# Paired replacements in a minibinder directed at SecB

Target, the protein-export protein SecB from Alphaproteobacteria: MSESFIHLNQGVQLNISAQYIKDFSFENPRAPTSLKLQHLQPSIKVNVDVEANKIYNNEEIFEVILKIRANAKTLESPLFLADLSYAGIFKLQKIEKTDTKTLLLTECPRLLFPFAREILANTTINGGFPPLVIQPIDFSAMYQQKIQSP

Starting minibinder, 73 residues: MKFRLNLDLEVEYSREEMELFAAFMKRLRARLRAAGYSEEEIERIARRARYAFAEEMGGHITEVLSITIEDED

The predicted pose of the binder on its target:
């Protein structure tokens, strides 16, 4: 498999050597009746969890797991639950004084998100719902917002 | 070494986009039935046709409820 590098404005290179679904579940507990409830505009709560784990002690190689849990309800009853863990293996290069934590929690999930979004959209379509295509998340903005408000 | 970022979000479908999608799918299924396709074939075709709306159907983030950052070594 060919390696590819993504150049960042800060002189840091990211290599994505693998991407994969680590775990995935989808529940449609009120099917087939759920199709009649779509007109009620479901309440959708989305939890996004980014977990970055160092794989090797003497190399900057990390598994970054983008976990997206979408819980849709109508009238306080479940409509669908999608729970995706989508992962990538990242190698960071030329990280001098660069905050590795920031890159792993912002740029890595940004690169994974379009793929995870496609999987969720496809699965909700196959569940008989309108496709759930979550708009792009500005991980960098959200990270910066939190560290400025300890 | 382990780092985590967690976001809690509220998301909505556009009501107008939902209505257009439903109308399109209803018309598509009716046409396929009239053409003699089986229900299995209709569902297979309908599933692929649903994907054509994925770029036009948005899950719009309406609120960011929480942001959490954690470290573990």
């Amino acid at each position: 498999m060919s390696e590819s590098f993504i150049h960042l404005n800060q002189g840091v290179q990211l290599n994505i050597s693998a991407q994969y679904i680590k775990d995935f579940s989808f529940e449609n507990p009120r099917a087939p009746t759920s199709l009649k409830l779509q007109h009620l505009q479901p309440s959708i709560k989305v939890n996004v969890d980014v977990e970055a784990n160092k794989i090797y002690n003497n190399e900057e190689i990390f598994e970054v797991i983008l976990k997206i849990r979408a819980n849709a309800k109508t009238l306080e009853s479940p409509l669908f639950l999608a729970d995706l863990s989508y992962a990538g293996i990242f190698k960071l290069q030329k990280i001098e004084k660069t905050d590795t934590k920031t890159l792993l929690l912002t740029e890595c999930p940004r690169l994974l998100f379009p793929f995870a979004r496609e999987i969720l959209a496809n699965t909700t379509i196959n569940g008989g719902f309108p496709p759930l295509v979550i708009q792009p998340i500005d991980f960098s903005a959200m990270y910066q917002q939190k560290i400025q408000s300890p | 070494m382990k780092f985590r970022l967690n976001l809690d979000l509220e998301v909505e479908y556009s009501r107008e986009e939902m209505e257009l999608f439903a109308a399109f799918m209803k018309r598509l299924r009716a046409r396929l039935r009239a053409a003699g396709y089986s229900e299995e074939e209709i569902e297979r075709i309908a599933r692929r046709a649903r994907y054509a709306f994925a770029e036009e159907m948005g899950g719009h983030i309406t609120e960011v409820l929480s942001i959490t950052i954690e470290d573990e070594d």

In the starting model, the binder's first strand pairs with the target strand running from Ile44 to Lys54. Its second strand runs beside target Val133 to Gln135 and continues past the helix carrying Met142 and Lys146. The binder's helices meet the target around Ile125, Pro130 and Pro131.

All structures and all effects on binding described here are computed, not measured. Each mutant is compared with the parent sequence, meaning the best design at that point, and every replacement is made in the binder.

## The paired strands and their flanks

With leucine 9 to isoleucine and tyrosine 51 to phenylalanine, the complex is predicted to be less tight than that of the parent sequence. Binder Ile9 keeps the backbone hydrogen bond to target Val46 and adds side-chain contact with it. In the second helix, Phe51 lacks the tyrosine hydroxyl and trades target Ile125 for Ala121. Contacts with target Lys45, Pro131 and Ile134 also lapse elsewhere, and these scattered losses may outweigh the local gain.

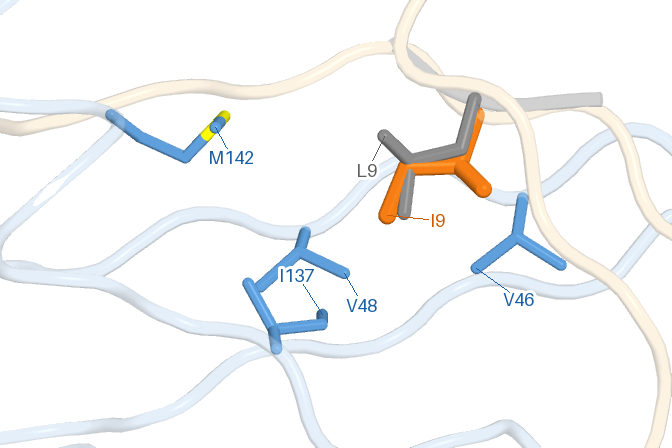
Leucine 9 to isoleucine, with the old side chain in gray, the new one in orange, and target Val46, Val48, Ile137 and Met142 in blue. Only one of the repeated predictions is pictured each time, with dashes for its possible hydrogen bonds; the text follows the consensus of the predictions, so the two can differ.

In the calculations, leucine 9 to valine with isoleucine 61 to proline is predicted to weaken binding. In the parent, Leu9 reaches target Ile137, while Ile61 rests against target Ile134 and hydrogen bonds through its backbone to Gln135. The mutant cannot be placed reliably, so its contacts are unknown. Valine has a shorter reach, and proline lacks an amide hydrogen and fits strands poorly, so either could contribute.

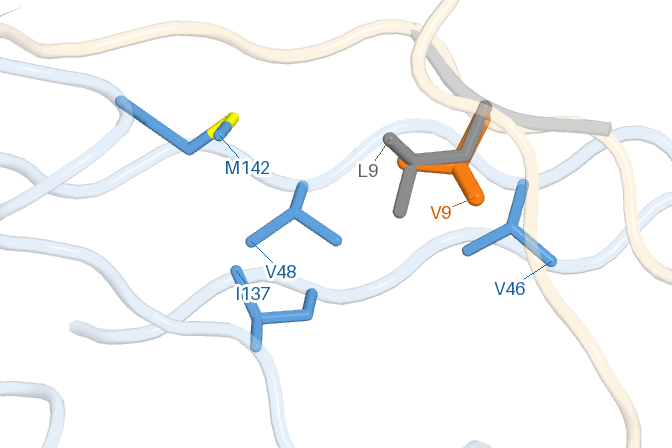
Leucine 9 to valine, beside target Val46, Val48, Ile137 and Met142.

The mutant carrying leucine 5 to serine and aspartate 8 to glutamine is expected to bind far more loosely than the parent. Binder Leu5 normally lies against target Leu105, and Asp8 hydrogen bonds to target Asn47. No dependable arrangement emerges for the mutant. A small polar serine is probably a poor match for this nonpolar surface, although the effect of Gln8 cannot be separated.

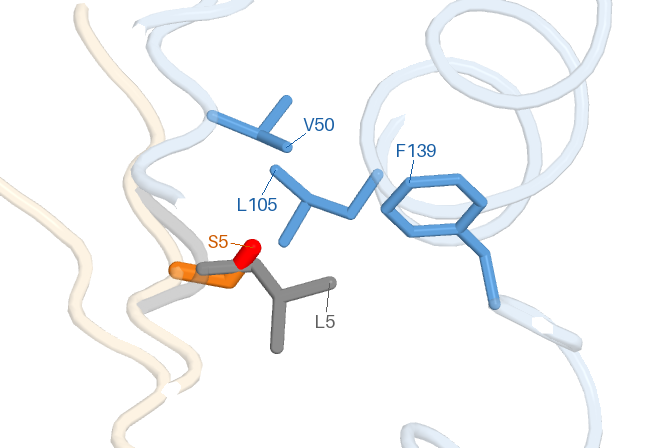
Leucine 5 to serine, with target Val50, Leu105 and Phe139.

Once phenylalanine 3 to glutamine and glycine 59 to leucine are introduced, the modelled interaction weakens. The binder's Phe3 ring meets target Lys101, Leu104 and Leu105, whereas the polar Gln3 loses Leu104. Leu59 keeps its backbone pairing and adds contact with target Ile44, Leu132, Val133 and Ile134, but binder Tyr13 and Ile61 lose Leu132 and Ile134, respectively. The leucine may therefore be displacing its neighbors from surface they already cover.

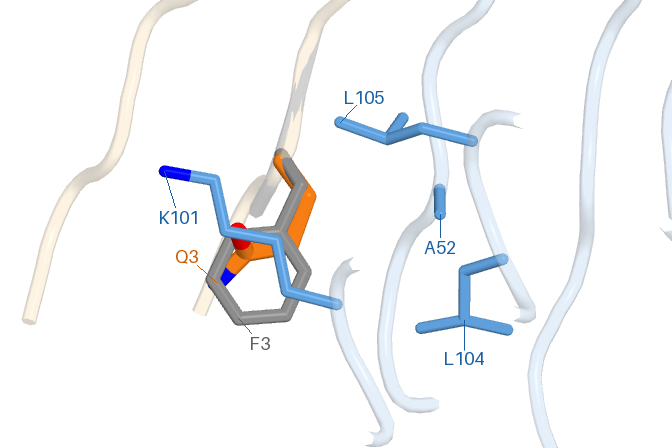
Phenylalanine 3 to glutamine, with target Ala52, Lys101, Leu104 and Leu105.

Owing to arginine 50 to lysine and isoleucine 61 to glutamate, the predicted interaction is undermined. In the parent, Arg50 leans on target Ile125 and hydrogen bonds to its backbone, and Ile61 contacts target Ile134 and Gln135. The mutant's placement is uncertain. Lysine keeps the charge but may not reproduce arginine's bonding geometry, while glutamate would bring a charge beside the target's nonpolar Ile134.

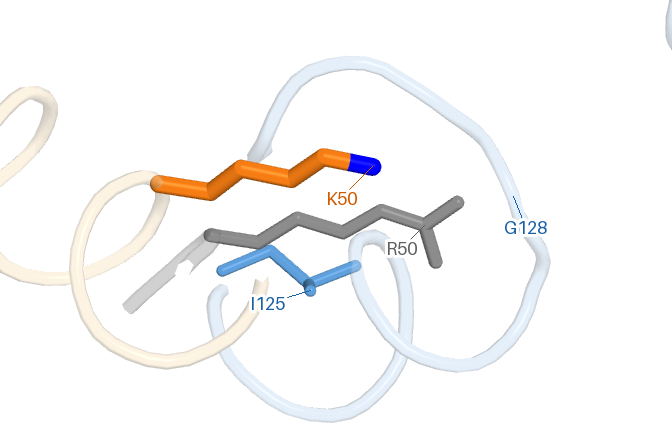
Arginine 50 to lysine, near target Ile125 and Gly128.

Making the replacements leucine 5 to proline and leucine 7 to isoleucine yields a much weaker predicted binder. Both positions pair with the target strand, at Val50 and Val48, and Leu7 also reaches target Phe139 and Met142. The model settles on no trustworthy complex. Proline cannot donate a backbone hydrogen bond and plausibly interrupts the pairing, while isoleucine branches closer to the backbone and may fit differently.

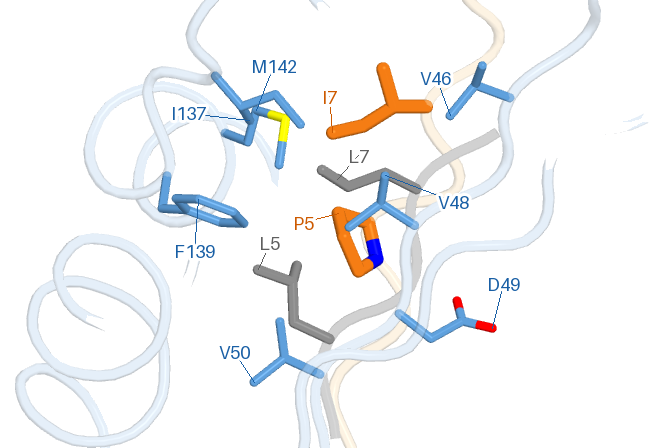
Leucine 5 to proline and leucine 7 to isoleucine, with target Val48, Val50, Phe139 and Met142 among the residues drawn.

The complex bearing lysine 2 to arginine and glutamate 12 to asparagine is computed to be less tight than the parent complex. Binder Lys2 forms a salt bridge with target Glu51, while Glu12 only grazes target Gln41. Arginine could in principle keep that bridge, and with no reliable mutant structure, the contacts do not explain the result.

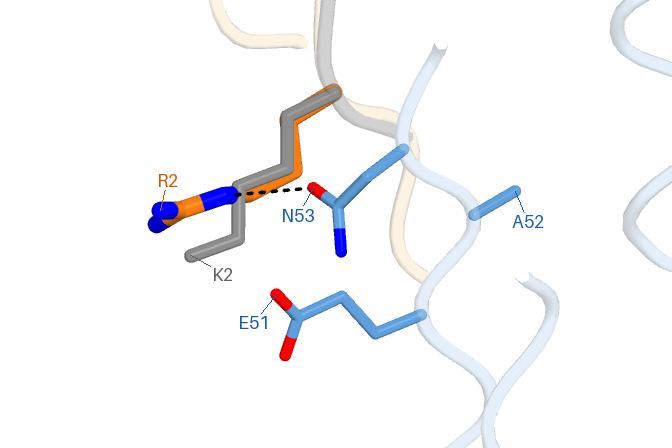
Lysine 2 to arginine, beside target Glu51, Ala52 and Asn53.

In the calculations, lysine 2 to asparagine with arginine 4 to isoleucine is predicted to weaken binding greatly. These replacements remove the positive charges that pair with target Glu51 and Asp49, and the mutant finds no well-defined position. The salt bridges may help align the binder's strand along this acidic stretch, though their separate contributions are unresolved.

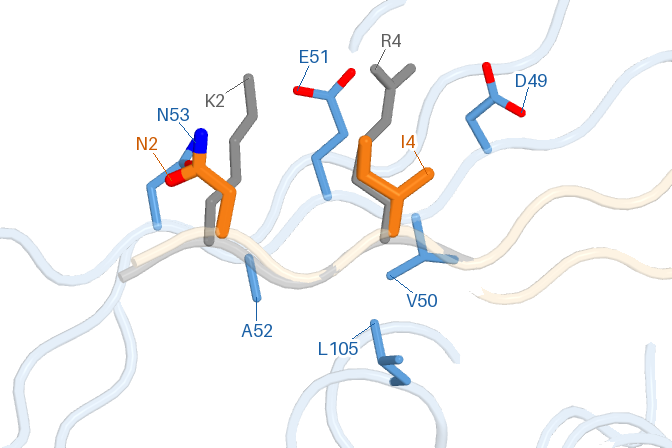
Lysine 2 to asparagine and arginine 4 to isoleucine, with target Asp49 through Asn53 and Leu105.

The mutant with leucine 7 to phenylalanine and tyrosine 51 to phenylalanine is expected to bind more loosely than the parent. Its geometry is unresolved, but a rigid ring may crowd the space that Leu7 fills among target Val48, Phe139 and Met142. Phe51, which removes a hydroxyl near target Glu118 and Ile125, also appears in the first mutant and could contribute to both results.

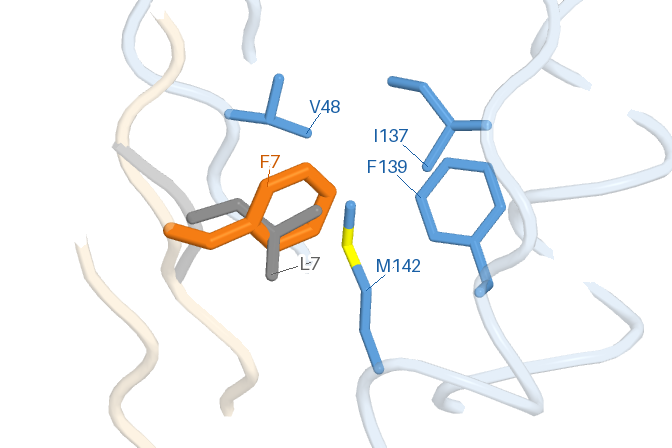
Leucine 7 to phenylalanine, among target Val48, Ile137, Phe139 and Met142.

## The target loops and the Leu105 patch

Once alanine 22 to asparagine and glycine 59 to alanine are introduced, the modelled interaction strengthens. Ala22, in the binder's first helix, has no stable target contact, whereas Asn22 rests against target His39 and hydrogen bonds to its backbone. Ala59 retains the pairing with target Val133 and Gln135. Binder Tyr13 and Arg50 gain contact with target Gln41 and Gly128, while some packing on target Lys45, Pro131 and Ile134 is lost. The new amide bond partner for the target loop is a plausible cause, but neither replacement is isolated. This mutant becomes the parent sequence.

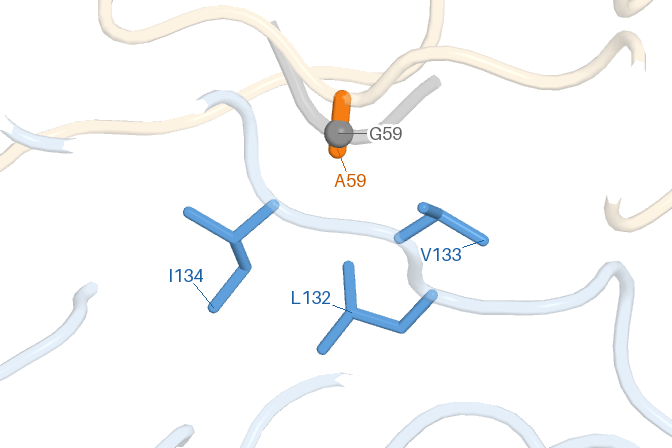
Glycine 59 to alanine, beside target Leu132, Val133 and Ile134.

Owing to leucine 5 to aspartate and tyrosine 51 to glycine, the predicted interaction is severely undermined. No credible complex is obtained. Aspartate would put a charge where Leu5 meets target Leu105, and glycine removes the ring lying on target Ile125 and may loosen the binder's helix. Together with the serine and proline mutants, this suggests that position 5 needs a nonpolar residue suited to a strand.

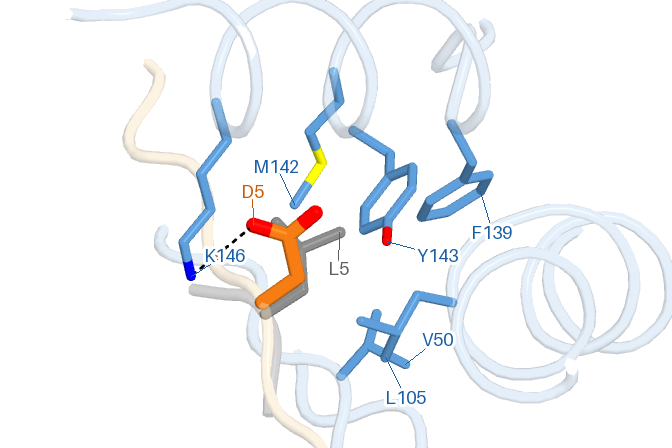
Leucine 5 to aspartate, with target Val50, Leu105, Phe139, Met142, Tyr143 and Lys146.

Making the replacements phenylalanine 3 to leucine and tyrosine 13 to alanine gives a far weaker predicted binder. Leu3 keeps the ring's partners and adds packing on target Ala52, although binder Met1 and Lys2 lose target Lys54 and Asn53. Tyr13 ordinarily sits among target Gln41, Pro42, Ile44, Pro130, Pro131 and Leu132, hydrogen bonding to the Pro130 backbone. Ala13 merely brushes Gln41, so emptying this pocket is the likelier cause.

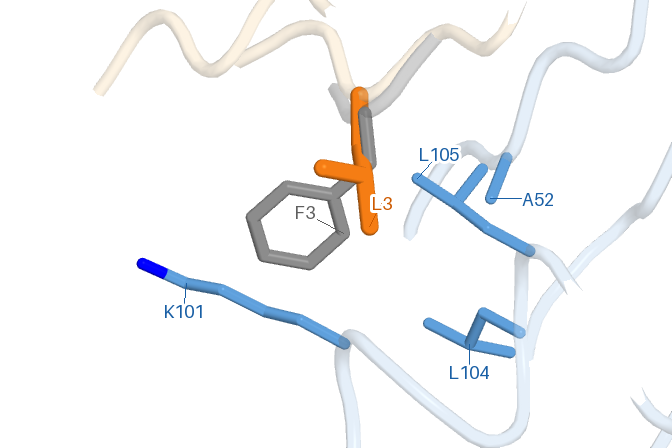
Phenylalanine 3 to leucine, with target Ala52, Lys101, Leu104 and Leu105.

The complex with arginine 47 to asparagine and methionine 57 to tyrosine is predicted to be less tight than that of the parent. Binder Asn47 still hydrogen bonds to target Asn126 and adds contact with Ile125. Tyr57, however, loses methionine's hold on target Pro131, and binder Tyr13 and Phe21 lose contact with Pro131 and Pro130, respectively. A flexible methionine may fit against these target prolines better than a rigid ring.

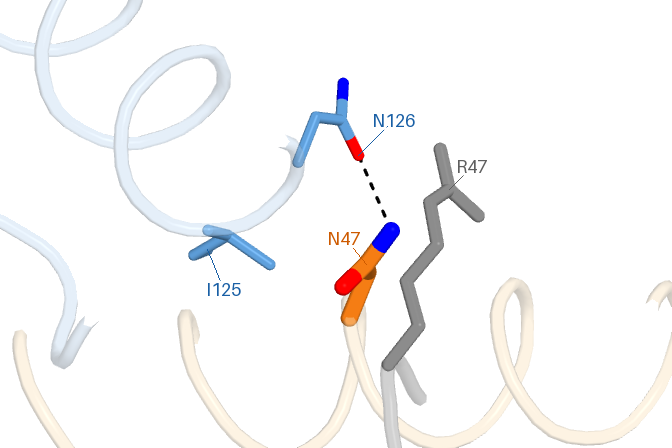
Arginine 47 to asparagine, near target Ile125 and Asn126.

In the calculations, phenylalanine 3 to tyrosine with alanine 59 to glycine is predicted to weaken binding. Both positions keep their partners. Elsewhere, binder Arg50 loses its hydrogen bond to target Ile125, while Glu10 and Leu65 gain contact with target Lys45. The contacts offer no clear explanation, though a hydroxyl near the target's leucines or a more flexible backbone at position 59 could carry a cost.

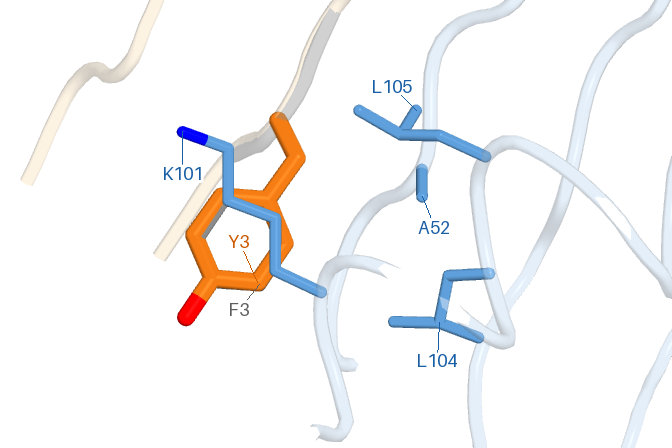
Phenylalanine 3 to tyrosine, with target Ala52, Lys101, Leu104 and Leu105.

## The surface around target Ile134 and Gln135

The mutant carrying valine 11 to isoleucine and phenylalanine 21 to tyrosine is expected to bind more tightly than the parent. Binder Ile11 keeps its backbone bond to target Ile44 and its packing on Ile44 and Val46, and now also reaches Ile134. Tyr21 lies on target Pro130 as phenylalanine does, and binder Met57 gains contact with that proline. Better filling of a nonpolar space by isoleucine's extra carbon is a reasonable inference, although Tyr21 may share the credit. Both replacements enter the parent sequence.

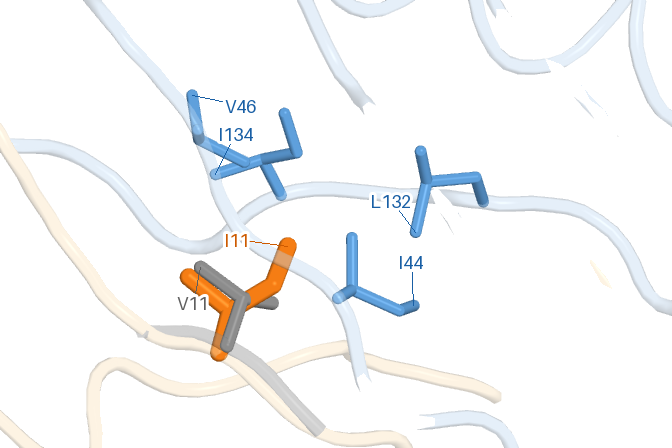
Valine 11 to isoleucine, among target Ile44, Val46, Leu132 and Ile134.

Once arginine 27 to alanine and glycine 58 to threonine are introduced, the modelled interaction strengthens. Position 27, in the first helix, has no lasting target contact in either form. In the binder's loop, Gly58 only skims target Val133, whereas Thr58 rests against target Gln135. Binder Ile61 regains a backbone hydrogen bond to Gln135, while Met57 gives up target Pro130. Threonine may steady the entry into the second strand, though an indirect effect of Ala27 remains possible. Both replacements are kept.

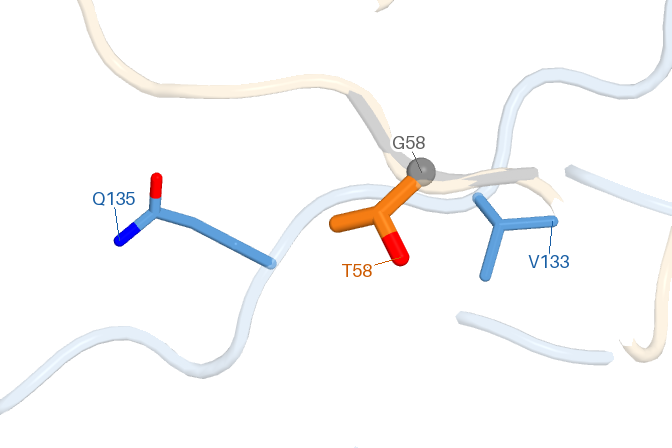
Glycine 58 to threonine, beside target Val133 and Gln135.

## The interface as a whole

The best design carries Ile11, Tyr21, Asn22, Ala27, Thr58 and Ala59. Its interface is modelled with confidence, and its predicted binding is far better than that of the starting design.

Final sequence: MKFRLNLDLEIEYSREEMELYNAFMKALRARLRAAGYSEEEIERIARRARYAFAEEMTAHITEVLSITIEDED

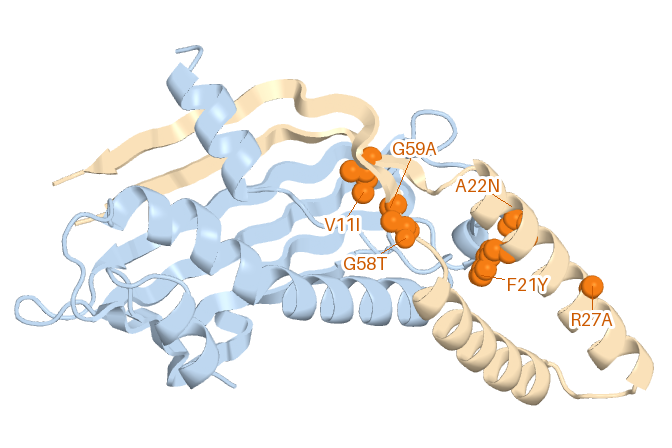
The final complex, with the target in pale blue, the binder in pale orange and the side chains that differ from the start as orange spheres.

The predictions favor a binder that pairs an unbroken strand with target Ile44 to Lys54, although preferences at individual positions remain inferences from paired replacements. The favored nonpolar side chains on this strand are Phe3 and Leu5 against target Leu105, leucines at positions 7 and 9, and Ile11 reaching target Ile134. Binder Lys2 and Arg4 supply positive charge opposite target Glu51 and Asp49, and Tyr13 supplies a large, hydrogen-bonding ring between the target loops.

Beyond that strand, the predictions favor hydrogen-bonding side chains at binder positions 22 and 50, facing the backbone of target His39 and Ile125. They also favor tyrosine at 51, an aromatic ring at 21 and methionine at 57 against the target's helix and prolines, with Thr58, a small Ala59 and Ile61 along target Val133 to Gln135. They disfavor proline in either strand, polar residues at positions 3 and 5, removal of the salt bridges, truncation of Tyr13, and added bulk that costs neighboring residues their contacts.